The target is the LytB N-terminal domain-containing protein (sporulation stage II protein D amidase enhancer) from Paenibacillus.

Target sequence: MSENKAINMAEQKIQSNSTNLNSDAVQPLSATNPTNALTLYITSTGTLKTLGFDAYAKDVLPNEWYASWKPEALKAGAVAIKSYAWYNVTYPRYPATSYGAHLTDKWENYQHYVPGSSHANTNAAVDSVSGIFMKNSNGVVFDTQYRAGTSGQAGTEGSGVLSQHGTQYLATNYSSWNYKAILGYYYNFSNKSNGYIQFTGSGSNPGPYSTNN

Starting binder sequence: SEEEERRRRRARIIDLLRNDGELTLSQIIAIFRALMNDYGYSPAELKAIYAEAAGDGEADDLSEFLASQ

Predicted starting complex, target first:
């Protein structure tokens, strides 16, 4: 029964991800700057939790990226995780809205949040990018999707979908790339970014192949 | 039969793993955990299924999962 549930949900996500498009036609006030906090529904206890984005990311990142991976891969993951969460704060959707929340802790619908799962390596990455989120070329939050990808492959430049394995590949094989360059590789000139991505709390966007911070 | 059901389940899992590019790493790992914990697949059985789904070259996620058990 639990095997069927996990497998069924994975199959439905494959179908959903291939057709799921989000509209940004109307921009709420939180679309240009992240809020200080988010509301998370914890499915096992049926309770709401209010927490900051860094605290949230610390209990997500080690469950979505391997803690042994390169620091710049982990930083790219942290920013993508926080930006995805910010997107759902800005544009709340079912099922989280049915609980009065922005997100739930379920990987089937959102991200894999596990209380107390933080790891020293991933915490260091989150701290390094504190206050840094992605925006599209118009300065607006966008749906920062990511997928597993394939070990040893970069994934697709400009796809609009970050490859988790690809972040490790790029960080390993392009030692001059920082996390911003890695994120730019996937998100620049995608259908959601409309150009070069921007970052909150940053003075510059170095582009996909820059050696800059 | 029970044997026939196990064969159908195995084929379904192989098809799912052939499309795992639409999943995150945590979702792929959740599938591995369910197969071991709920259906009692051994590490050797998981390796055989994954090799059939992905061929020879793409076992890194399974290896990481098995090392963590």
């Amino acid at each position: 029964m639990s095997e069927n549930k996990a497998i069924n949900m994975a199959e439905q996500k494959i179908q959903s991800n291939s057709t799921n498009l989000n509209s940004d036609a109307v921009q709420p006030l939180s679309a240009t700057n992240p809020t200080n906090a988010l509301t998370l529904y914890i499915t096992s206890t049926g309770t709401l939790k209010t927490l900051g984005f860094d605290a949230y990311a610390k209990d997500v990142l080690p469950n979505e990226w391997y803690a042994s991976w390169k620091p710049e891969a982990l930083k790219a993951g942290a920013v993508a995780i926080k930006s995805y969460a910010w997107y759902n704060v800005t544009y709340p959707r079912y099922p989280a809205t049915s609980y009065g929340a922005h997100l739930t802790d379920k990987w089937e619908n959102y991200q894999h949040y596990v209380p107390g799962s933080s790891h020293a390596n991933t915490n260091a990455a989150v701290d390094s990018v504190s206050g840094i989120f992605m925006k599209n070329s118009n300065g607006v939050v966008f749906d920062t999707q990511y997928r597993a990808g394939t070990s040893g492959q970069a994934g697709t430049e400009g796809s609009g979908v970050l490859s988790q394995h690809g972040t490790q590949y790029l960080a390993t094989n392009y030692s001059s790339w920082n996390y911003k360059a890695i994120l730019g590789y996937y998100y620049n000139f995608s259908n959601k970014s409309n150009g070069y991505i921007q970052f909150t709390g940053s003075g510059s966007n170095p582009g996909p192949y820059s050696t800059n911070n | 039969s029970e044997e026939e059901e196990r064969r159908r389940r195995r084929a379904r899992i192989i098809d799912l793993l052939r499309n795992d590019g639409e999943l995150t790493l945590s979702q792929i790992i959740a599938i591995f955990r369910a197969l071991m914990n709920d259906y009692g697949y051994s590490p050797a059985e998981l390796k055989a299924i994954y090799a059939e789904a992905a061929g020879d070259g793409e076992a890194d996620d399974l290896s990481e999962f098995l090392a963590s058990q």

All structures and binding effects described here come from computation rather than measurement.

## Variant 1: D60V

The starting design is the first template. D60V replaces Asp60 in binder helix 4, which lies against target Ser151 and hydrogen bonds to it. The predicted binding outlook is negative, and the template is kept. No reliable bound structure emerges. Valine's side chain cannot hydrogen bond, so losing the link to the serine is a plausible cause.

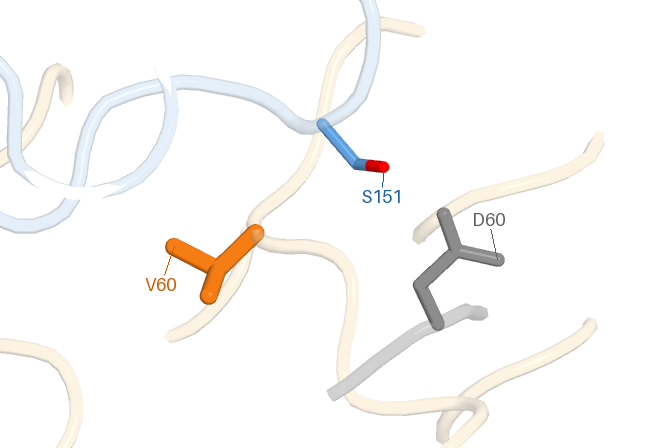
D60V near target Ser151, with the variant laid onto the template's pose, the old side chain in gray, the new one in orange and target residues in blue. These views use one predicted model apiece and draw its polar contacts as dashes; the text follows the consensus of the predictions, so the two can differ.

## Variant 2: G21W, L23F, D38K

G21W enlarges Gly21 in helix 1, which grazes target Arg147. L23F alters a loop leucine that rests on target Ala10 and pairs its backbone with Ala148. D38K reverses the charge of a helix 2 aspartate bonded to target Ser2 and the Glu3 backbone.

Predicted affinity turns out lower. The complex cannot be modelled with confidence. The aromatic rings may crowd the interface, but their effects cannot be separated from the charge reversal.

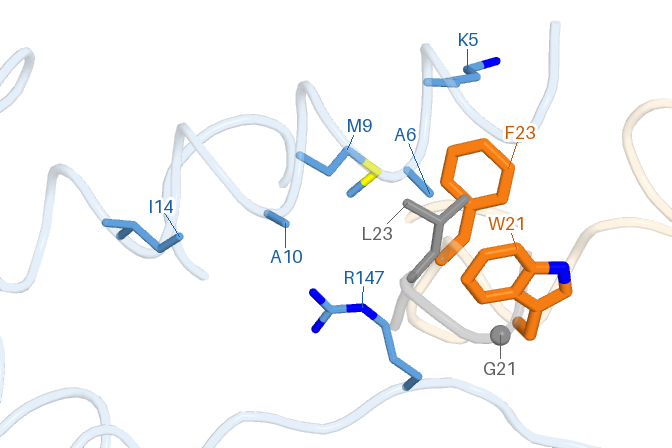
L23F and G21W near target Ala10, Ile14 and Arg147.

## Variant 3: D38N, D61E

D38N neutralizes the aspartate that meets target Ser2 and Glu3. D61E lengthens Asp61 in helix 4, which hydrogen bonds to target Tyr66 and His165. If the binder takes on both, its engagement with the target is expected to be impaired. Its placement becomes uncertain. Although both mutations are conservative, at least one position may depend on aspartate's exact charge or reach.

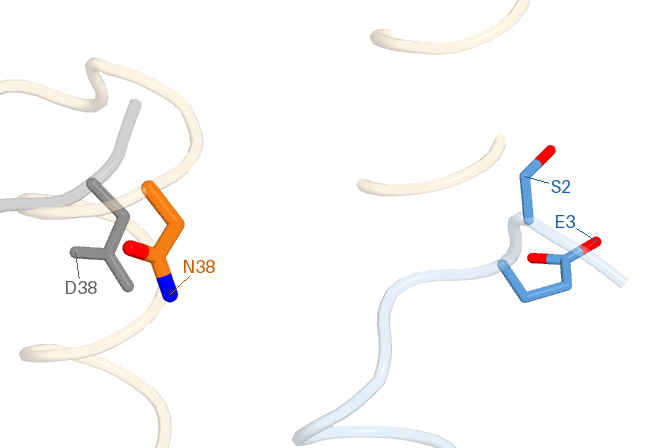
D38N near target Ser2 and Glu3.

## Variant 4: L16I

Leu16 in helix 1 nestles against target Ile7, Ala10 and Glu11. L16I is predicted to leave the binder about as potent as the template, and is not adopted. Isoleucine touches Glu11 and Ile14 instead, while binder Glu22 gains a backbone hydrogen bond to target Lys13 and binder Glu58 reaches Ser151. This stretch of target helix apparently accommodates either isomer.

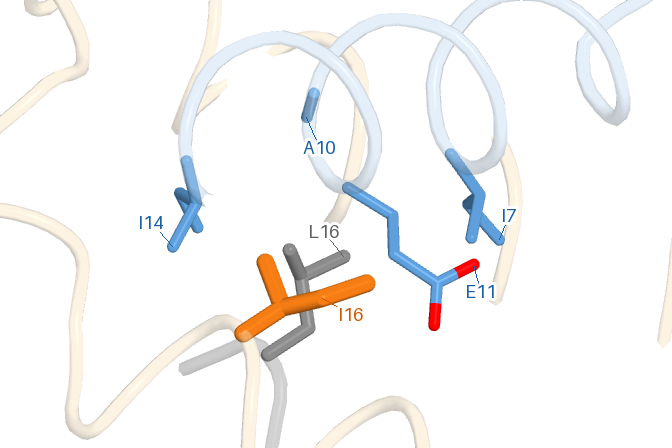
L16I beside target Ile7, Ala10, Glu11 and Ile14.

## Variant 5: L25I

L25I changes a helix 2 leucine that sits among target Tyr66, Trp69, Ala148 and Gln164, with a backbone hydrogen bond to Gln164. The computed binding outlook is positive, and this variant becomes the template.

Ile25 keeps those interactions and also touches target His165, although binder Leu16 loses contact with Ile7. Isoleucine is just as hydrophobic but branches closer to the backbone, a shape that may fit this partly aromatic pocket better.

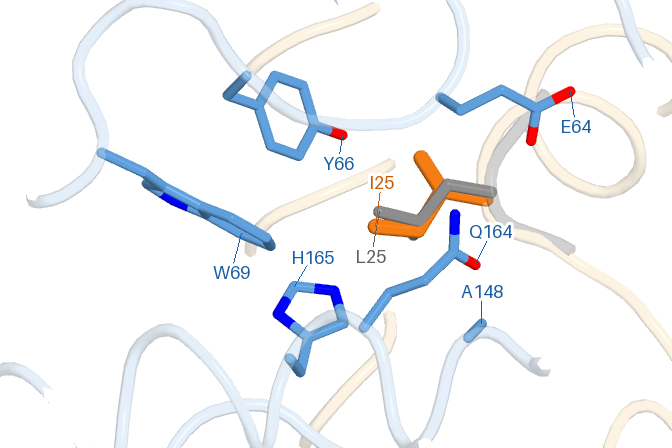
L25I among target Tyr66, Trp69, Ala148, Gln164 and His165.

## Variant 6: L23A, I29K, E64S

L23A trims the leucine that now touches target Ala10 and Ile14. I29K places a charge in helix 2, where Ile29 brushes target Tyr66. E64S shortens binder Glu64 in helix 4, which leans on the same tyrosine.

Modelled affinity turns out far lower, and the template stands. No dependable pose is found. Removing packing surface at two sites while adding a charge could explain this, though the individual contributions are unknown.

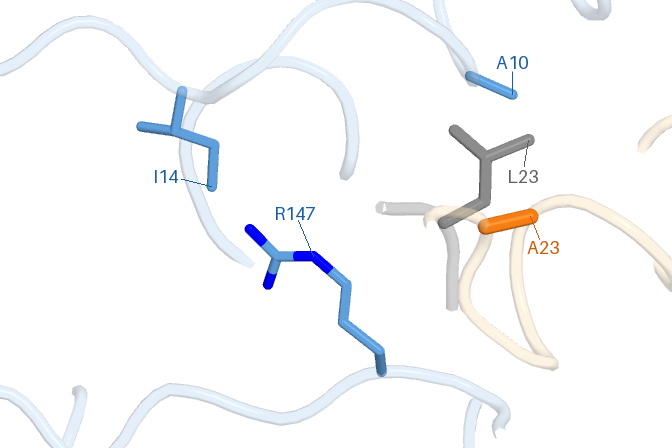
L23A near target Ala10, Ile14 and Arg147.

## Variant 7: L16M, E64R

L16M puts a flexible side chain where leucine meets target Ala10 and Glu11. E64R reverses the binder's charge beside target Tyr66. With these mutations, predicted engagement is impaired.

Met16 touches Ile7 instead, and Arg64 finds no lasting partner. Binder Arg9 gains a salt bridge to target Glu3, and binder Arg12 a hydrogen bond to Asn4, but these apparently cannot offset the lost packing.

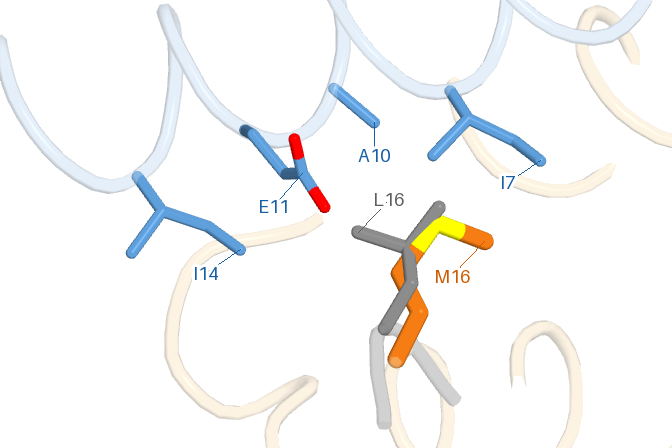
L16M beside target Ile7, Ala10, Glu11 and Ile14.

## Variant 8: I25F, Y39F

I25F introduces a ring where isoleucine occupies the target's Tyr66 and Trp69 pocket. Y39F removes the hydroxyl from Tyr39 in helix 2, which contacts target Asn4 and Ile7 and hydrogen bonds to the Asn4 backbone.

The pair is predicted to render the binder far less potent than the template. There is no trustworthy pose to inspect. Phenylalanine may be too bulky for the pocket, and the missing hydroxyl may also contribute.

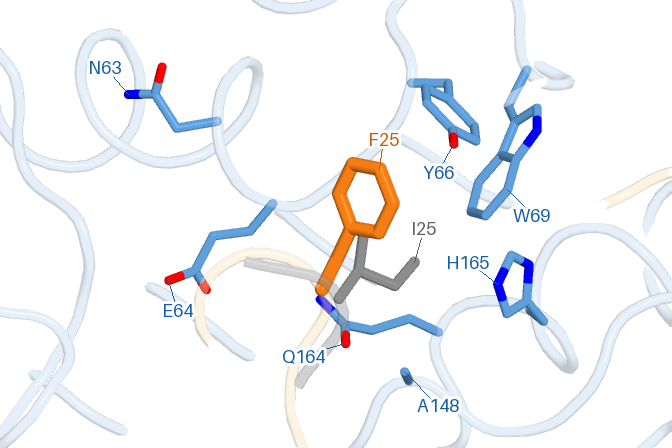
I25F among target Tyr66, Trp69, Ala148, Gln164 and His165.

## Variant 9: I29H, S63D

I29H replaces the isoleucine that only skims target Tyr66. S63D changes a helix 4 serine with no persistent target contact. The predicted binding outlook is strongly positive, and both mutations enter the template.

His29 lies against Tyr66 and hydrogen bonds to it, and binder Glu64 gains hydrogen bonds to target Ser68 and the Ala67 backbone. A polar ring suits tyrosine, which offers both an aromatic face and a hydroxyl. Asp63 makes no stable contact, but an indirect contribution cannot be excluded.

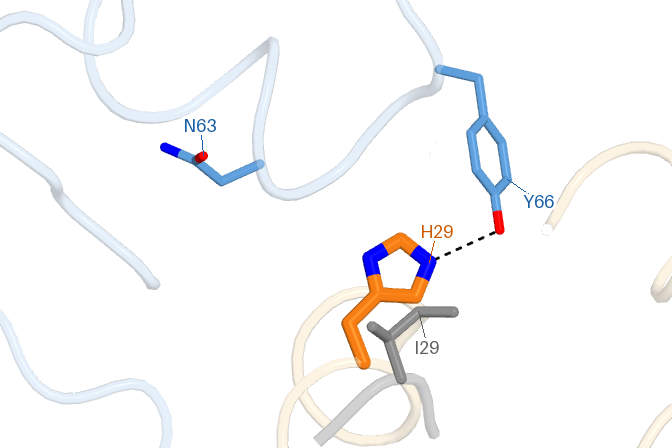
I29H near target Asn63 and Tyr66.

## Variant 10: L16I, E22Q, E64H

L16I returns, with Leu16 now only loosely touching the target helix from Ile7 to Ile14. E22Q neutralizes Glu22 in helix 1, which rests on target Ile14 and bonds through its backbone to Arg147. E64H replaces the binder glutamate that meets Tyr66, Ala67 and Ser68.

Computed affinity turns out higher, and all three are carried forward. Ile16 fits against Ile7, Ala10, Glu11 and Ile14. Gln22 retains only the backbone bond, and His64 only the Tyr66 contact. Binder Gly21 now pairs its backbone with target Gly149, Asn19 reaches Ile14, and Asp38 bonds to Asn4. Closer seating of helix 1 may explain the gain, but L16I alone was neutral earlier and cannot simply take the credit.

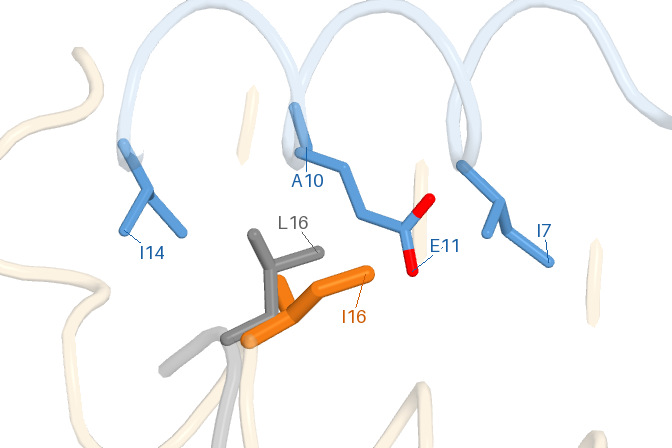
L16I against target Ile7, Ala10, Glu11 and Ile14.

## Variant 11: S26R

Ser26 in helix 2 touches target His112 and hydrogen bonds to target Glu64. If the binder takes on S26R, its modelled engagement is impaired, so the template is retained.

Arg26 reaches Trp107, His112 and the Asn63 backbone, but the bond to Glu64 disappears, as does the bond from binder Gln27 to the Trp107 backbone. The long side chain probably disturbs a site better suited to a small polar residue.

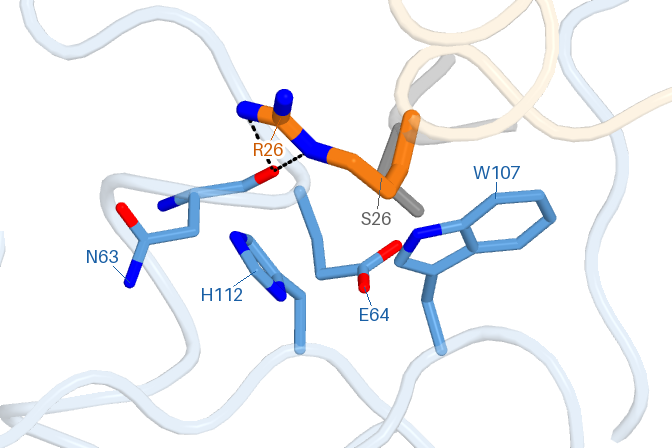
S26R among target Asn63, Glu64, Trp107 and His112.

## Variant 12: A34R, H64F

A34R enlarges Ala34 in helix 2, which lightly touches target Asn4 and Ala6. H64F changes the ring beside target Tyr66. Together they are expected to render the binder much less potent.

Arg34 contacts Ala6 and Phe64 still meets Tyr66. However, the contacts from binder Asn19 to Ile14, Gly21 to Gly149 and Asp38 to Asn4 all vanish. Arginine's bulk may shift the binder, though neither mutation is tested alone.

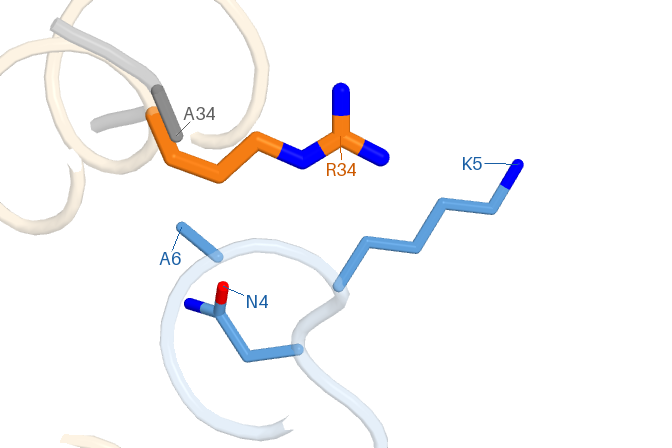
A34R near target Asn4, Lys5 and Ala6.

## Variant 13: I31Y, E58N, D61L

I31Y enlarges Ile31 in helix 2, which covers target Ala6 and Ala10. E58N shortens a loop glutamate bonded to target Ser151. D61L removes the carboxylate that bonds to target Tyr66 and His165. The computed binding outlook is negative.

Tyr31 has no consistent target contact. Asn58 bonds to the backbone of Gly149 and Ser151, while binder Asp60 trades its Ser151 bond for one to His165. Leu61 touches Tyr66 and His165 but cannot hydrogen bond to them. Lost packing and lost polar pairing may both matter.

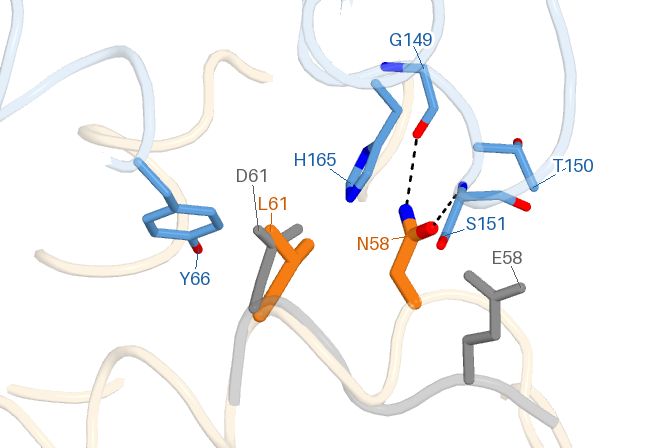
E58N and D61L near target Tyr66, Gly149, Ser151 and His165, with the old binder laid onto the new pose.

## Variant 14: H64Y

Binder His64 rests against target Tyr66. Predicted affinity following H64Y turns out essentially unchanged, and histidine stays. Tyr64 preserves the contact and adds a hydrogen bond to target Trp69, but binder Ile25 and Asp60 no longer touch His165. The gains and losses may roughly cancel.

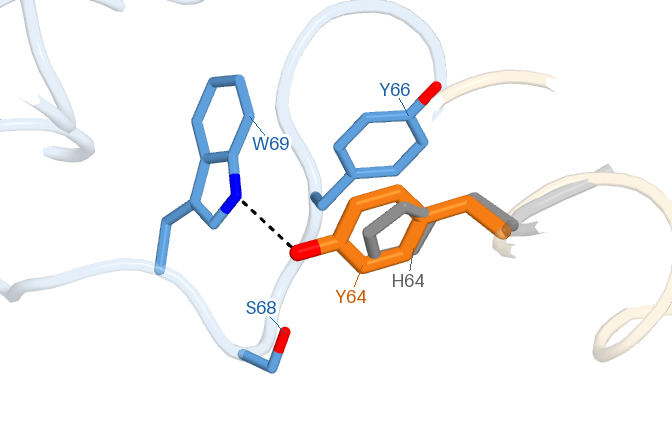
H64Y near target Tyr66, Ser68 and Trp69.

## Variant 15: R12Y, I31V, D60E

R12Y replaces Arg12 in helix 1, which forms a salt bridge with target Glu11 and a hydrogen bond with Asn8. I31V shrinks the side chain over target Ala6 and Ala10. D60E lengthens the aspartate beside target Ser151 and His165. With all three, engagement is predicted to be severely impaired.

Tyr12 scarcely reaches Glu11, Val31 shifts to Ile7, and Glu60 has no steady partner. Binder Asp61 gains bonds to Ser68 and Trp69, but helix 1 loses contacts with Ile14 and Gly149. Weakening polar anchors at both ends of the interface is a likely cause.

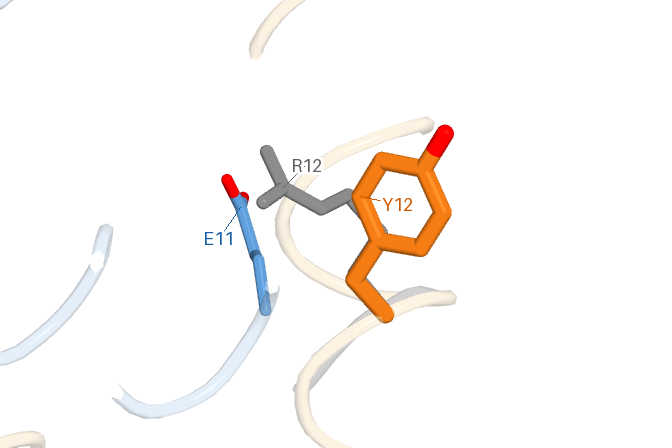
R12Y near target Glu11, with the old binder laid onto the new pose.

## Variant 16: I25L, H64A

I25L restores leucine to the pocket lined by target Tyr66 and Trp69. H64A removes the binder ring that touches Tyr66. The combination is expected to leave the binder far less potent than the template.

Leu25 makes the same contacts as isoleucine, including His165, so these do not explain the isomers' earlier difference. Ala64 loses touch with the target, and the bonds from binder Gly21 to Gly149 and Asp60 to Ser151 disappear. Losing the ring probably compounds the return to the less favored isomer.

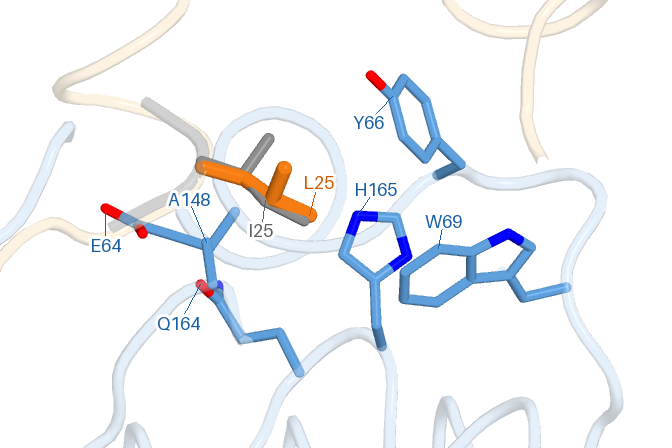
I25L among target Tyr66, Trp69, Ala148, Gln164 and His165.

## Variant 17: R12E, I28V

R12E reverses the charge of the arginine paired with target Asn8 and Glu11. I28V trims Ile28 in helix 2, which has only marginal contact with target Ala148. The predicted binding outlook is strongly negative. The binder cannot be placed reliably. Repulsion between binder Glu12 and target Glu11 is a reasonable explanation, although valine might also loosen the binder's own packing.

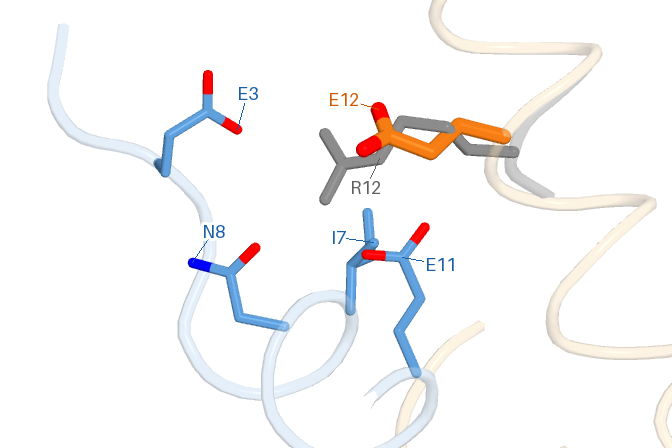
R12E near target Glu3, Ile7, Asn8 and Glu11, with the variant laid onto the template's pose.

## Variant 18: R12L, L35F

R12L puts a hydrophobic residue in place of the arginine bonded to target Asn8 and Glu11. L35F enlarges Leu35 in helix 2, which just brushes target Ile7. Modelled affinity turns out lower, and the template is unchanged.

Leu12 settles against Ile7, while Phe35 makes no lasting contact. Binder Ile16 loses Glu11, Leu23 loses Ile14, and Gly21 loses Gly149. The new hydrophobic contact seems a poor substitute for arginine's polar interactions.

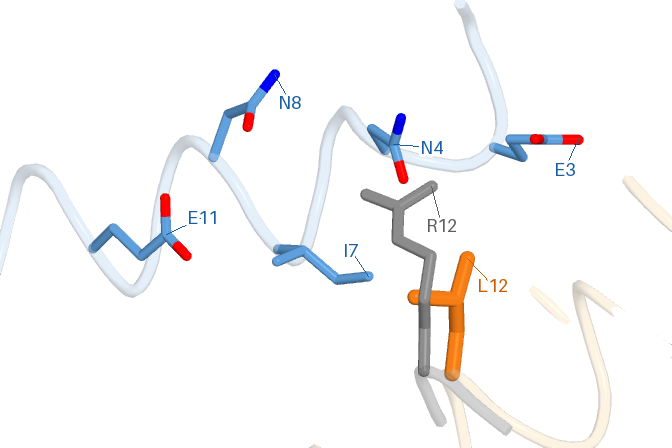
R12L near target Ile7, Asn8 and Glu11.

## The resulting design and the target's preferences

The best design is variant 10, which carries L16I, E22Q, L25I, I29H, S63D and E64H. It is predicted to bind far better than the starting design, with a confidently modelled interface.

Final binder sequence: SEEEERRRRRARIIDILRNDGQLTISQIHAIFRALMNDYGYSPAELKAIYAEAAGDGEADDLDHFLASQ

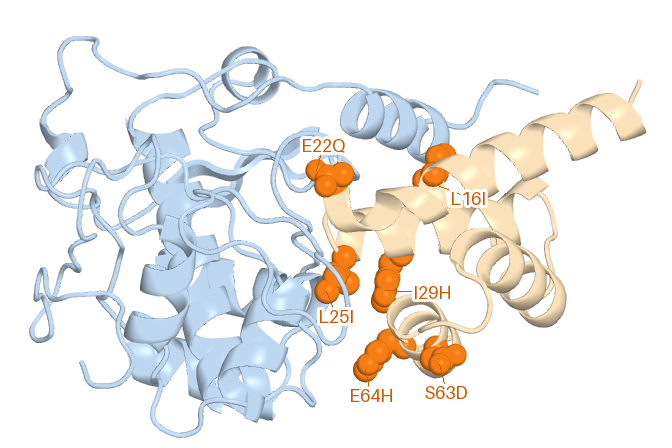
The final complex, with the target in pale blue, the binder in pale orange and side chains that differ from the start as orange spheres.

At the target's Tyr66 and Trp69 pocket, the predictions favor isoleucine at binder position 25. Around Tyr66 they favor polar rings: histidine at 29, and histidine or tyrosine at 64. Near target Glu64 and His112, they prefer serine to arginine at binder position 26, leaving Gln27 bonded to Trp107.

Along the target's N-terminal helix, they favor aliphatic side chains at binder positions 16, 23 and 31, with Arg12 answering the charge of target Glu11. Binder residues 21 to 23 make backbone hydrogen bonds to the target loop from Arg147 to Gly149. Short acidic side chains at binder positions 60 and 61 suit target Ser151, Tyr66 and His165.

The predictions argue most directly against valine at 60 and arginine at 26. From combined mutations, and therefore less certainly, they also discourage replacing Arg12, Asp38 or Asp61, shrinking position 64, and adding bulk at positions 21, 23, 25, 31 or 34.